# Editing a minibinder against a bacterial YdhG-like protein

The target is a bacterial YdhG-like domain-containing protein.

Target sequence: MADAKTKPTAASVDEYLASRATAQQLVDCHAIMAICARVTGHPPVMWGPSIVGFGSYSYRYDSGHSGTSCLTGLAVRGKELVVYLMVEDPAQMELLTRLGKHRRTAACLYLKRLADVDTAVLEQLIAASVADLQRRYPGATPA

Starting binder sequence: SKDDEDDRLFYKARRIAILIRSGKAKEKVSREELEQLAKQIEAFLAENGPDMEMLLILSEIDEFLD

Co-folded model of the target and the binder:
């Protein structure tokens, strides 16, 4: 019950962004969303109340846990924007050195504003993450 | 073992999310406990890959700590 798999919803992406983003963040979110749509070939959809996702995949980890997630996405988190992507290999780490101002964790890239980063490098990071996921989880059908 | 550790992490994460949503987290959970849970969720994501439930719970913890 409480481990119900989060799935895309019919909630409005535009309403979410309007409710959370400053005017500058809204411009940045649309630019990032255009990148995500181009890279994935999917439109934006809401995942839960707070994540704008593009594409989806389902998996079962070696641990036995199964899950779903978007291929990539974004969120507004106060004064930061979050871009959901994985950075796993040395080529991706090299791209991060050229990205510009950011902080990151394994699955989250945090930016204050898009003007702080090279958008071509950001697109390459998103594309590399999506390609890795599509290679590992071929097919678009959720399990 | 590892499967049991992941199950315990999901249980703890869900419990914390409930406490945050109900407004009881300030009185029942320390900042240190929340920060440690966030690190554990990040380690899970690093090892396994994205998981939407964990990403959403992580975002709730981050907003609460802000």
């Amino acid at each position: 019950m409480a481990d119900a798999k989060t799935k895309p919803t019919a909630a409005s992406v535009d309403e979410y962004l309007a409710s959370r983003a400053t005017a500058q963040q809204l411009v940045d979110c649309h630019a990032i969303m255009a990148i995500c749509a181009r890279v994935t070939g999917h439109p934006p959809v809401m995942w839960g109340p707070s994540i704008v996702g593009f594409g989806s995949y389902s998996y079962r980890y070696d641990s036995g846990h199964s899950g779903t997630s978007c291929l990539t996405g974004l969120a507004v988190r106060g004064k930061e924007l979050v871009v959901y992507l994985m950075v796993e290999d040395p080529a991706q780490m090299e791209l991060l050195t050229r990205l510009g101002k950011h902080r990151r964790t394994a699955a989250c890239l945090y930016l204050k504003r898009l003007a702080d980063v090279d958008t071509a490098v950001l697109e390459q990071l998103i594309a590399a993450s999506v390609a890795d996921l599509q290679r590992r989880y071929p097919g678009a059908t959720p399990a | 073992s590892k499967d049991d550790e992941d199950d315990r992490l999901f249980y703890k994460a869900r419990r914390i999310a409930i406490l945050i949503r109900s407004g009881k987290a300030k009185e029942k959970v320390s900042r240190e406990e929340l920060e440690q849970l966030a690190k554990q969720i990040e380690a899970f994501l690093a090892e396994n890959g994205p998981d939407m439930e964990m990403l959403l719970i992580l975002s709730e913890i981050d907003e609460f700590l802000d």

Every structure and verdict here comes from computational prediction, not from measurement in a lab.

## Step 1: L45E and P50V

Is the binder with L45E and P50V predicted to bind more strongly than the starting design?

Prediction: No, it appears to bind far more weakly.

In the starting binder, L45 on helix 3 rests against target A107. P50, in the following loop, touches target M86 and hydrogen-bonds through its backbone to target Y61. The variant has no reliable bound structure. Placing a charge at a nonpolar contact may be costly, but either edit could be responsible. The starting design remains the current lead.

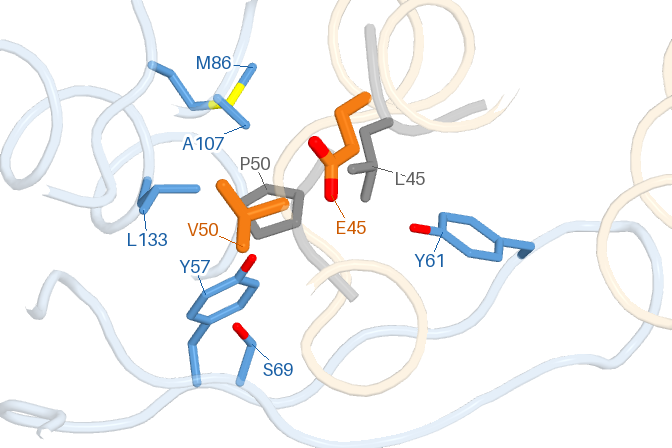
P50V and L45E near target Y61, M86 and A107, with old side chains in gray, new ones in orange and target residues in blue. Here and below, any dashes link polar atoms that lie close in one sampled model; the text counts only contacts that most of the models share.

## Step 2: D51L and D62G

Is the variant with D51L and D62G better than the current lead, worse, or tied?

Prediction: Worse, by a wide margin.

The binder's loop residue D51 hydrogen-bonds to target Y59, while its D62 on helix 4 only grazes target Y110. After the edits, no dependable complex emerges. A leucine side chain cannot make that hydrogen bond, and glycine tends to loosen helices, so both are plausible liabilities.

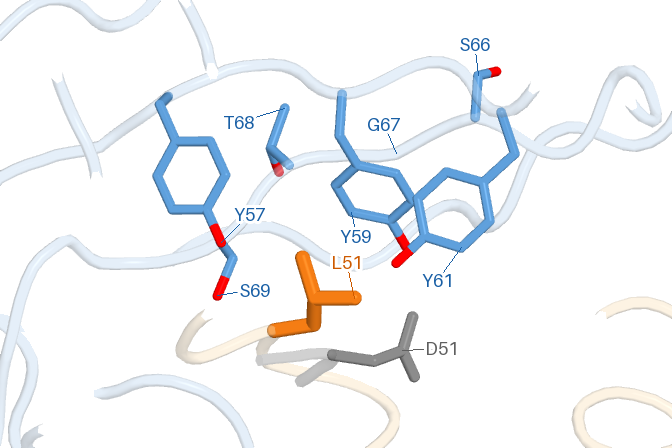
D51L beside target Y57, Y59 and Y61.

## Step 3: F44Q and S59A

How does the variant with F44Q and S59A compare with the current lead in predicted affinity?

Prediction: It falls far short.

Binder F44 on helix 3 lies against target Y61, and binder S59 on helix 4 brushes target S50 and R77. The edited binder cannot be placed with confidence. Losing the contact between aromatic rings is a reasonable explanation, though S59A may contribute.

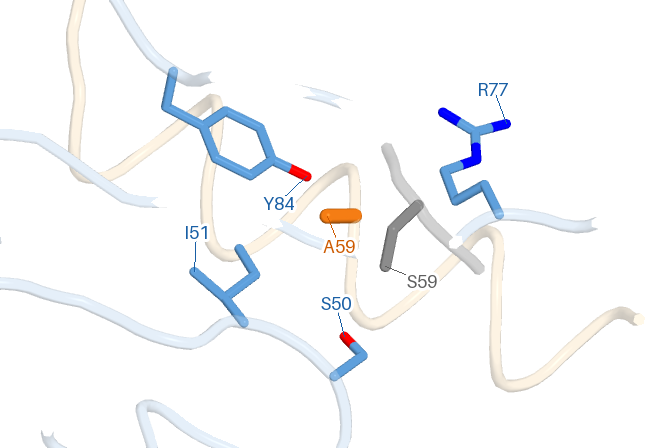
S59A near target S50, I51, R77 and Y84.

## Step 4: R14M and E63R

What do R14M and E63R mean for modelled binding?

Prediction: Decline, and a steep one.

Binder R14 on helix 1 has no consistent target contact, but E63 on helix 4 forms a salt bridge with target R20. The variant has no convincing docked position. E63R puts a positive charge where target R20 and R77 are nearby, so repulsion may be part of the problem.

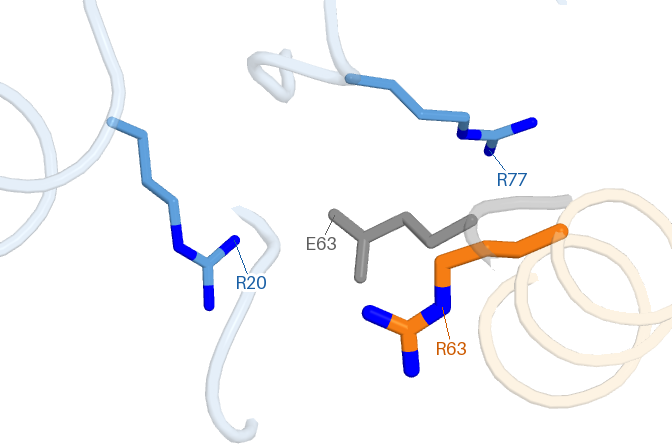
E63R with target R20 and R77.

## Step 5: F44R and G49H

Is predicted binding preserved with F44R and G49H?

Prediction: No, it is greatly reduced.

Both original binder residues engage target Y61, F44 by packing and the loop's G49 through a backbone hydrogen bond. With both replaced, the binding arrangement is uncertain. Arginine removes an aromatic ring, and histidine may restrict a turn that glycine makes easily.

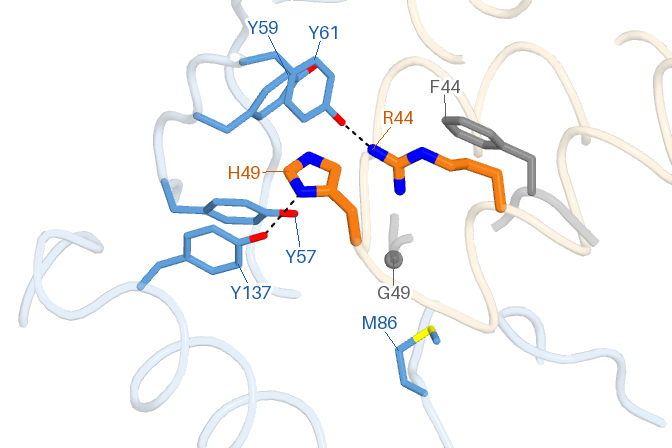
G49H and F44R near target Y59, Y61 and Y137.

## Step 6: A46F and S59E

Are A46F and S59E expected to strengthen binding?

Prediction: No, the variant appears much weaker.

Binder A46 on helix 3 just reaches target A106, and binder S59 has similarly faint contact with target S50 and R77. Glutamate might seem a natural partner for that arginine, but no trustworthy complex is predicted. Both replacements are larger, so crowding is possible, although the contacts do not establish a cause.

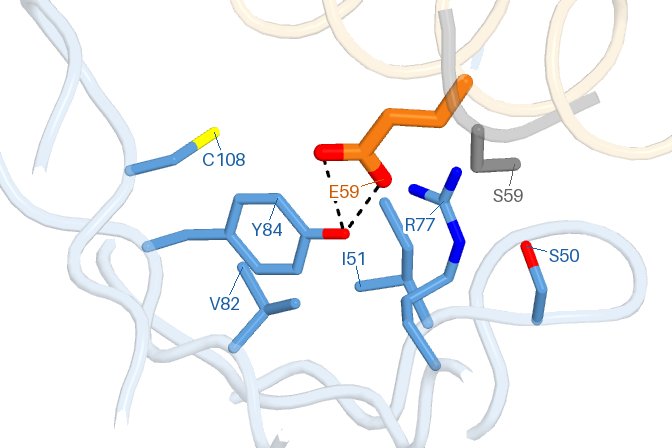
S59E near target S50, R77 and Y84.

## Step 7: A46S and E53A

Better, worse or a tie: where do A46S and E53A land?

Prediction: Far worse.

Binder A46 only skims target A106, and E53 on helix 4 scarcely meets target T6. Even so, the variant lacks a well-defined bound position. Such light contacts do not explain so large a drop.

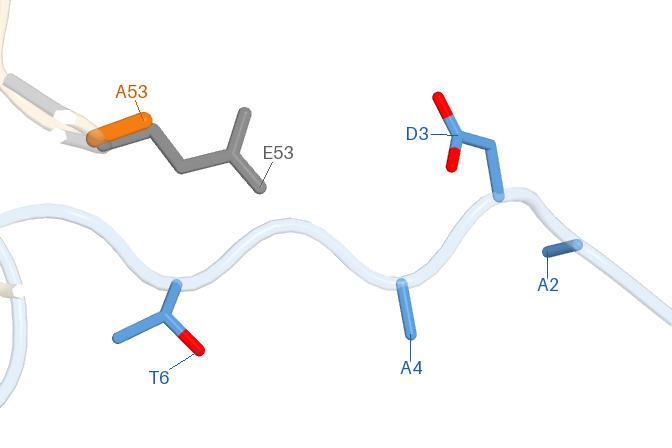
E53A beside target D3, A4 and T6.

## Step 8: D7G and L55K

How does computed affinity with D7G and L55K measure up to the current lead?

Prediction: It trails far behind.

Binder D7 on helix 1 has no lasting target partner, whereas L55 on helix 4 sits against target Y84. No reliable interface remains to inspect. Burying a charged lysine in place of leucine could be expensive, and glycine may also weaken helix 1. The starting design is still the current lead.

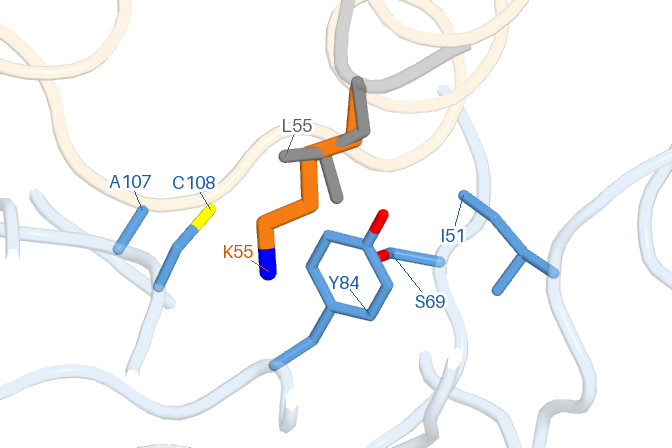
L55K among target I51, Y84 and C108.

## Step 9: D7N and P50L

What verdict describes the predicted effect of D7N and P50L on binding?

Prediction: Improvement.

Binder L50 keeps proline's contact with target M86 and also reaches target Y84 and L133. Its backbone hydrogen bond moves from target Y61 to Y57, and neighboring binder G49 loses its own bond to Y61. On helix 1, N7 hydrogen-bonds to target S63, where D7 had no steady contact.

Leucine seems to fill a hydrophobic patch more fully, though the gain cannot be assigned to one edit. Both carry forward into the current lead.

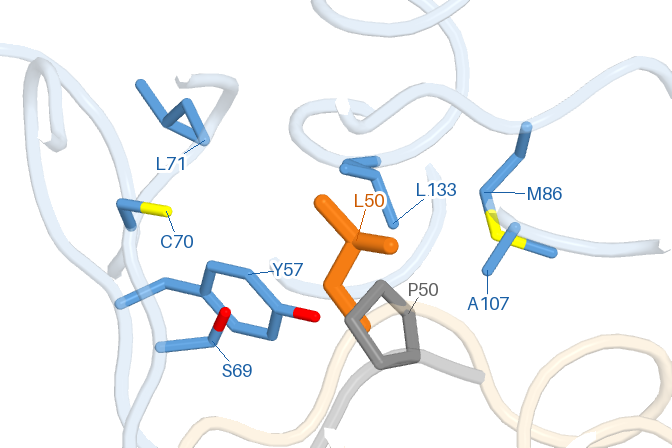
P50L among target Y57, M86 and L133.

## Step 10: L56A and D66E

Does modelled binding hold up with L56A and D66E?

Prediction: No, it drops sharply.

In the current lead, L56 on helix 4 nestles against target G48 and I51, and the terminal D66 forms a salt bridge with target R77. The variant yields no credible bound arrangement. Glutamate keeps the charge while alanine removes most of a hydrophobic side chain, making L56A the likelier cause. Neither edit is kept.

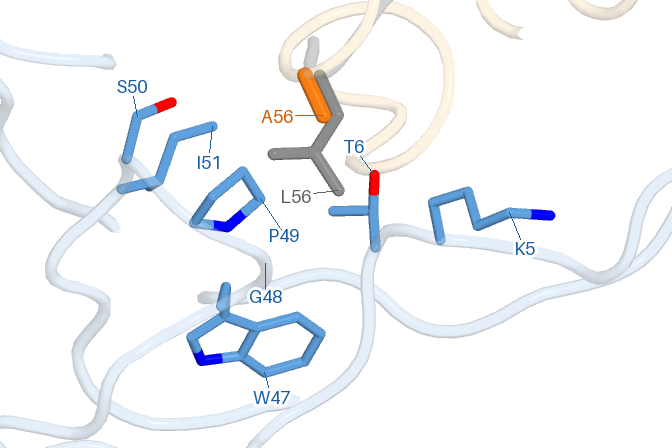
L56A near target W47, G48 and I51.

## Step 11: N48H and M52A

Is the variant with N48H and M52A predicted to bind more tightly?

Prediction: Yes, it appears to bind more tightly.

At the end of binder helix 3, H48 retains asparagine's backbone hydrogen bond to target Y137, adds one to R136 and leans on Y61. At the start of helix 4, A52 gives up methionine's contacts with target I51 and C70. It stays against target T6, W47 and S69, keeps its backbone bond with T68 and gains one to S69. Binder E63 also picks up a salt bridge with target R77.

A smaller residue may let the backbone settle closer, while histidine adds packing. Both edits join the current lead.

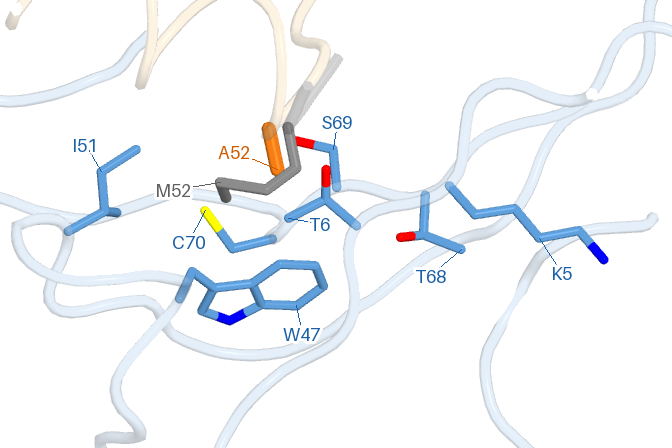
M52A near target W47, I51, T68 and S69.

## Step 12: A52H and L56M

Which label fits A52H with L56M: better, worse or tie?

Prediction: Worse, by a long way.

Binder H52 still meets target W47 and S69 but loses alanine's contact with T6 and its backbone bond with T68. Where binder L56 presses on target S50 and I51, methionine only grazes P49 and I51. The salt bridge from binder E63 to target R77 also disappears. Helix 4 seems to sit less snugly, and the current lead stays.

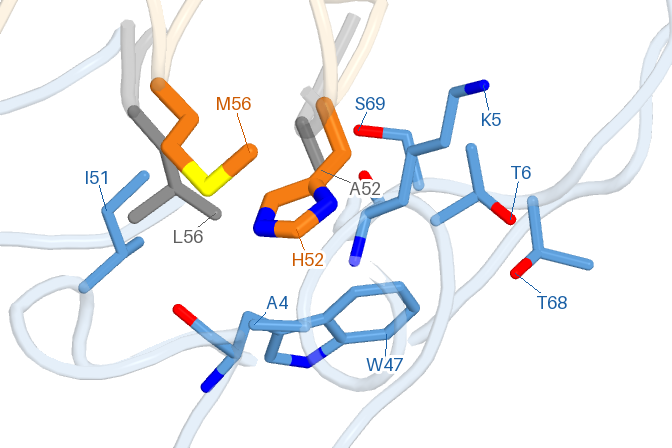
A52H and L56M near target T6, W47, I51 and S69.

## Step 13: E42D and L45E

Where do E42D and L45E leave expected affinity relative to the current lead?

Prediction: Far below it.

On binder helix 3, E42 hydrogen-bonds to target T105 and the backbone of A106, while L45 touches target A107. The variant cannot be docked with any certainty. L45E also features in the collapse in step 1, which suggests that this spot suits a nonpolar side chain, though the edit is not tested alone.

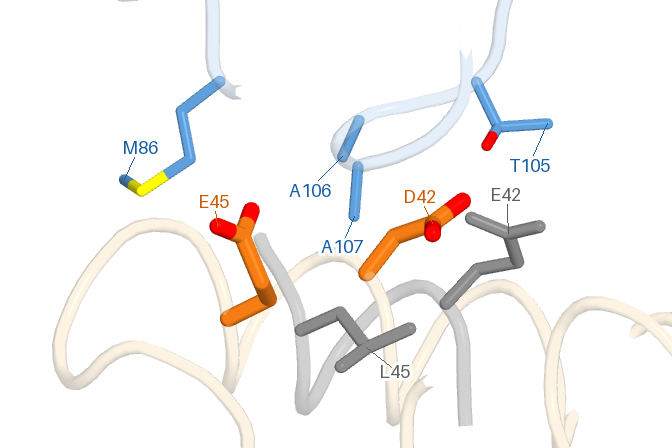
L45E and E42D beside target T105, A106 and A107.

## Step 14: D3Y and L50F

How does computed binding respond to D3Y and L50F?

Prediction: Decline.

On binder helix 1, Y3 keeps the contact with target S63 and adds G64. Binder F50 retains leucine's contacts with target Y57, Y84, M86 and L133, but trades A107 for L85. Binder E63 loses its salt bridge with target R77. The patch may fit leucine better than a rigid ring, although D3Y could share the blame. Both edits are dropped.

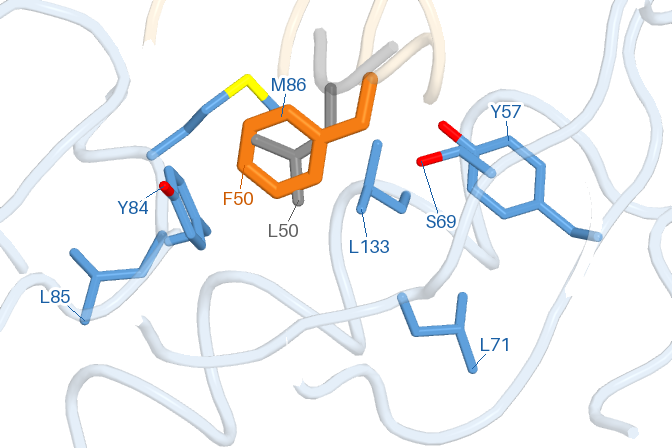
L50F among target Y84, L85, M86 and L133.

## Step 15: Y11A and E42D

Is predicted binding maintained with Y11A and E42D?

Prediction: No, it is reduced.

Binder position 11 on helix 1 has no stable target contact as either residue. Binder D42 keeps glutamate's hydrogen bonds to target T105 and A106 and adds one to the backbone of A107. These contacts do not account for the decline, and Y11 might instead support the binder's own fold. The current lead is unchanged.

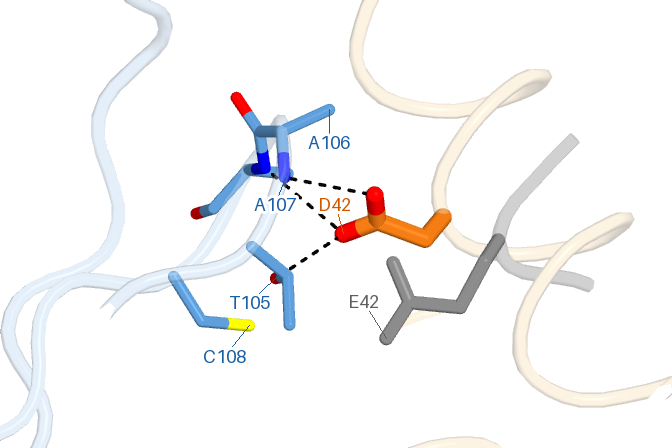
E42D alongside target T105, A106 and A107.

## Step 16: A46Y and E63I

Do A46Y and E63I give stronger modelled binding?

Prediction: No, it looks far weaker.

Binder Y46 lies against target A106, which alanine only brushes. Binder I63 still touches target R77 but cannot form glutamate's salt bridge, and new hydrogen bonds elsewhere do not rescue the design. Together with step 4, this hints that position 63 needs its negative charge, though the bulk at 46 may also hurt.

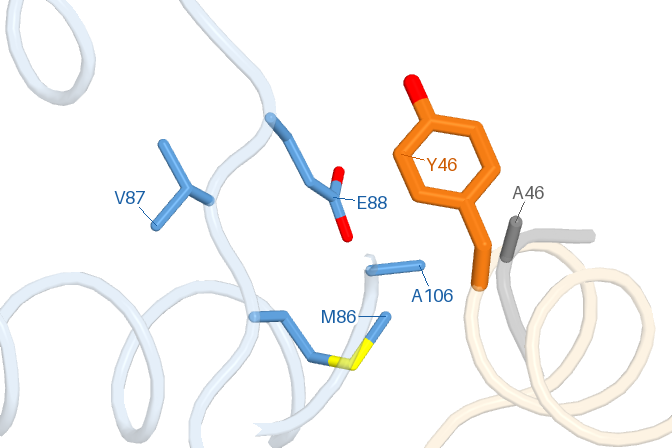
A46Y near target M86, E88 and A106.

## Step 17: F10L and F44Y

Do F10L and F44Y come out better, worse or level?

Prediction: Worse.

Both binder positions keep their partners: L10 on helix 1 meets target H65, and Y44 meets target Y61. Backbone hydrogen bonds shift nearby, with binder L50 gaining one to target S69 and binder A52 losing one with target T68. Leucine may cover the histidine less well than a flat ring does, or the added hydroxyl at 44 may fit poorly. Neither edit is retained.

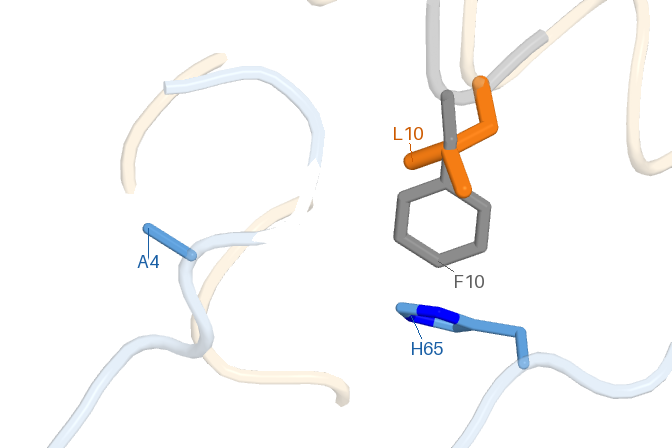
F10L beside target A4 and H65.

## Step 18: D3Q and D51E

How does the variant with D3Q and D51E fare against the current lead in predicted affinity?

Prediction: It falls short.

Binder Q3 stays against target S63 and adds packing and a hydrogen bond at target D62. Binder E51 keeps aspartate's hydrogen bond to target Y59 and now also rests against it. The backbone bonds shift as in step 17. The longer acid might strain the loop, but the contacts offer no clear explanation. The current lead stands.

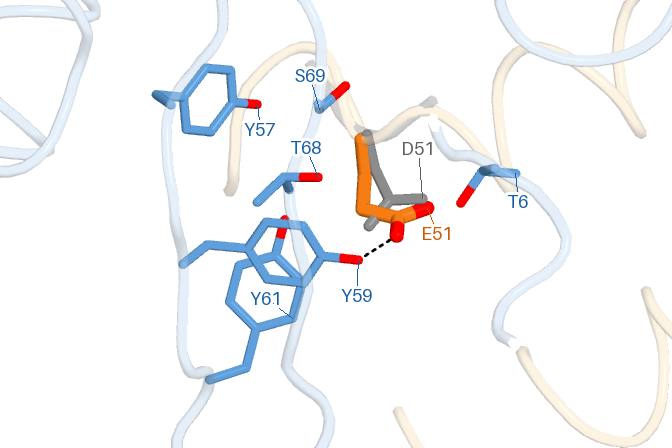
D51E near target Y59, Y61 and T68.

## Step 19: F10Y and D51N

Which verdict sums up the expected effect of F10Y and D51N on binding?

Prediction: Improvement.

Binder Y10 keeps an aromatic ring against target H65. Where D51 hydrogen-bonds to target Y59, binder N51 lies against that residue and bonds to target Y61 instead. A neutral amide may suit these tyrosines better than a charge, though F10Y could contribute too.

Binder L50 gains contact with target C70, while binder A52 loses its contact with target T6 and its backbone bond with T68, so that bond appears dispensable. Both edits are kept.

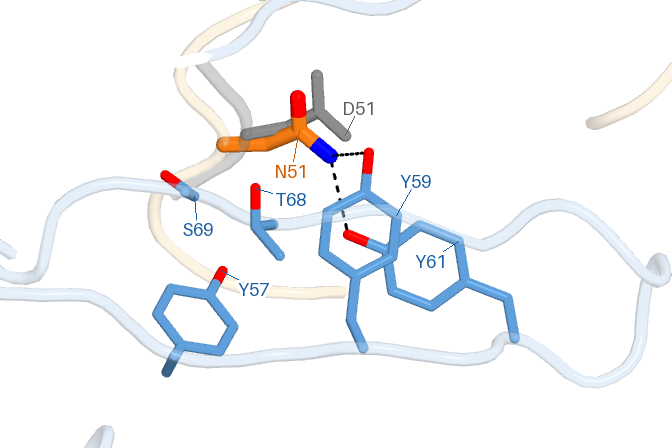
D51N beside target Y57, Y59 and Y61.

## The final design

The best design overall comes from step 19 and carries D7N, F10Y, N48H, P50L, D51N and M52A. It has a confidently modelled interface and is predicted to bind far better than the starting design.

Final binder sequence: SKDDEDNRLYYKARRIAILIRSGKAKEKVSREELEQLAKQIEAFLAEHGLNAEMLLILSEIDEFLD

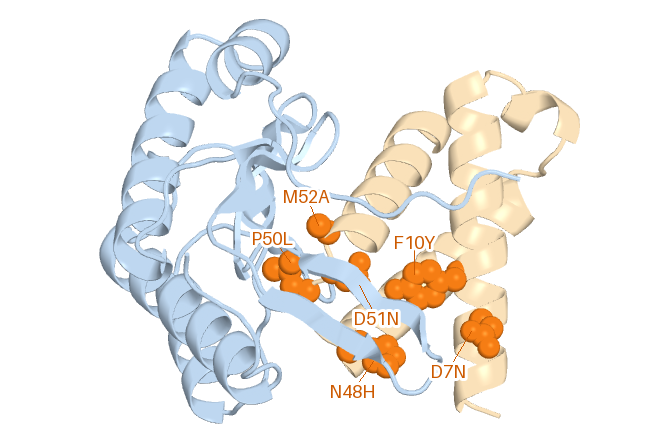
The whole final complex, with the target in pale blue, the binder in pale orange and side chains that differ from the start as orange spheres.

## What this target wants from a binder

Because the edits come in pairs, preferences at single positions are inferences. The predictions favor an interface centered on the binder's loop between helices 3 and 4. They point to leucine at 50 for the patch formed by target C70, Y84, M86 and L133, and a compact, neutral polar residue at 51 for target Y59 and Y61. On either side, histidine at 48 suits target Y61, and a small alanine at 52 fits against target W47 and S69.

Around that center, the favored binder keeps hydrophobic support: F44 against target Y61, L45 against target A107, L55 against target Y84 and L56 against target I51. Further out, binder E42 hydrogen-bonds to target T105 and A106, and the binder's acidic D62 and E63 pair with target R77, with E63 also reaching target R20. Helix 1 offers an aromatic ring at 10 and an amide at 7 to target H65.

The predictions argue against putting charges at the hydrophobic positions, removing the acid at 63, or replacing L56 with alanine or methionine. They also urge caution at binder A46 and S59, where contacts are faint yet every variant tried fares far worse. Extra bulk and extra contacts are no guarantee of better predicted binding: the favored side chains appear to match their patch of the target in both size and charge.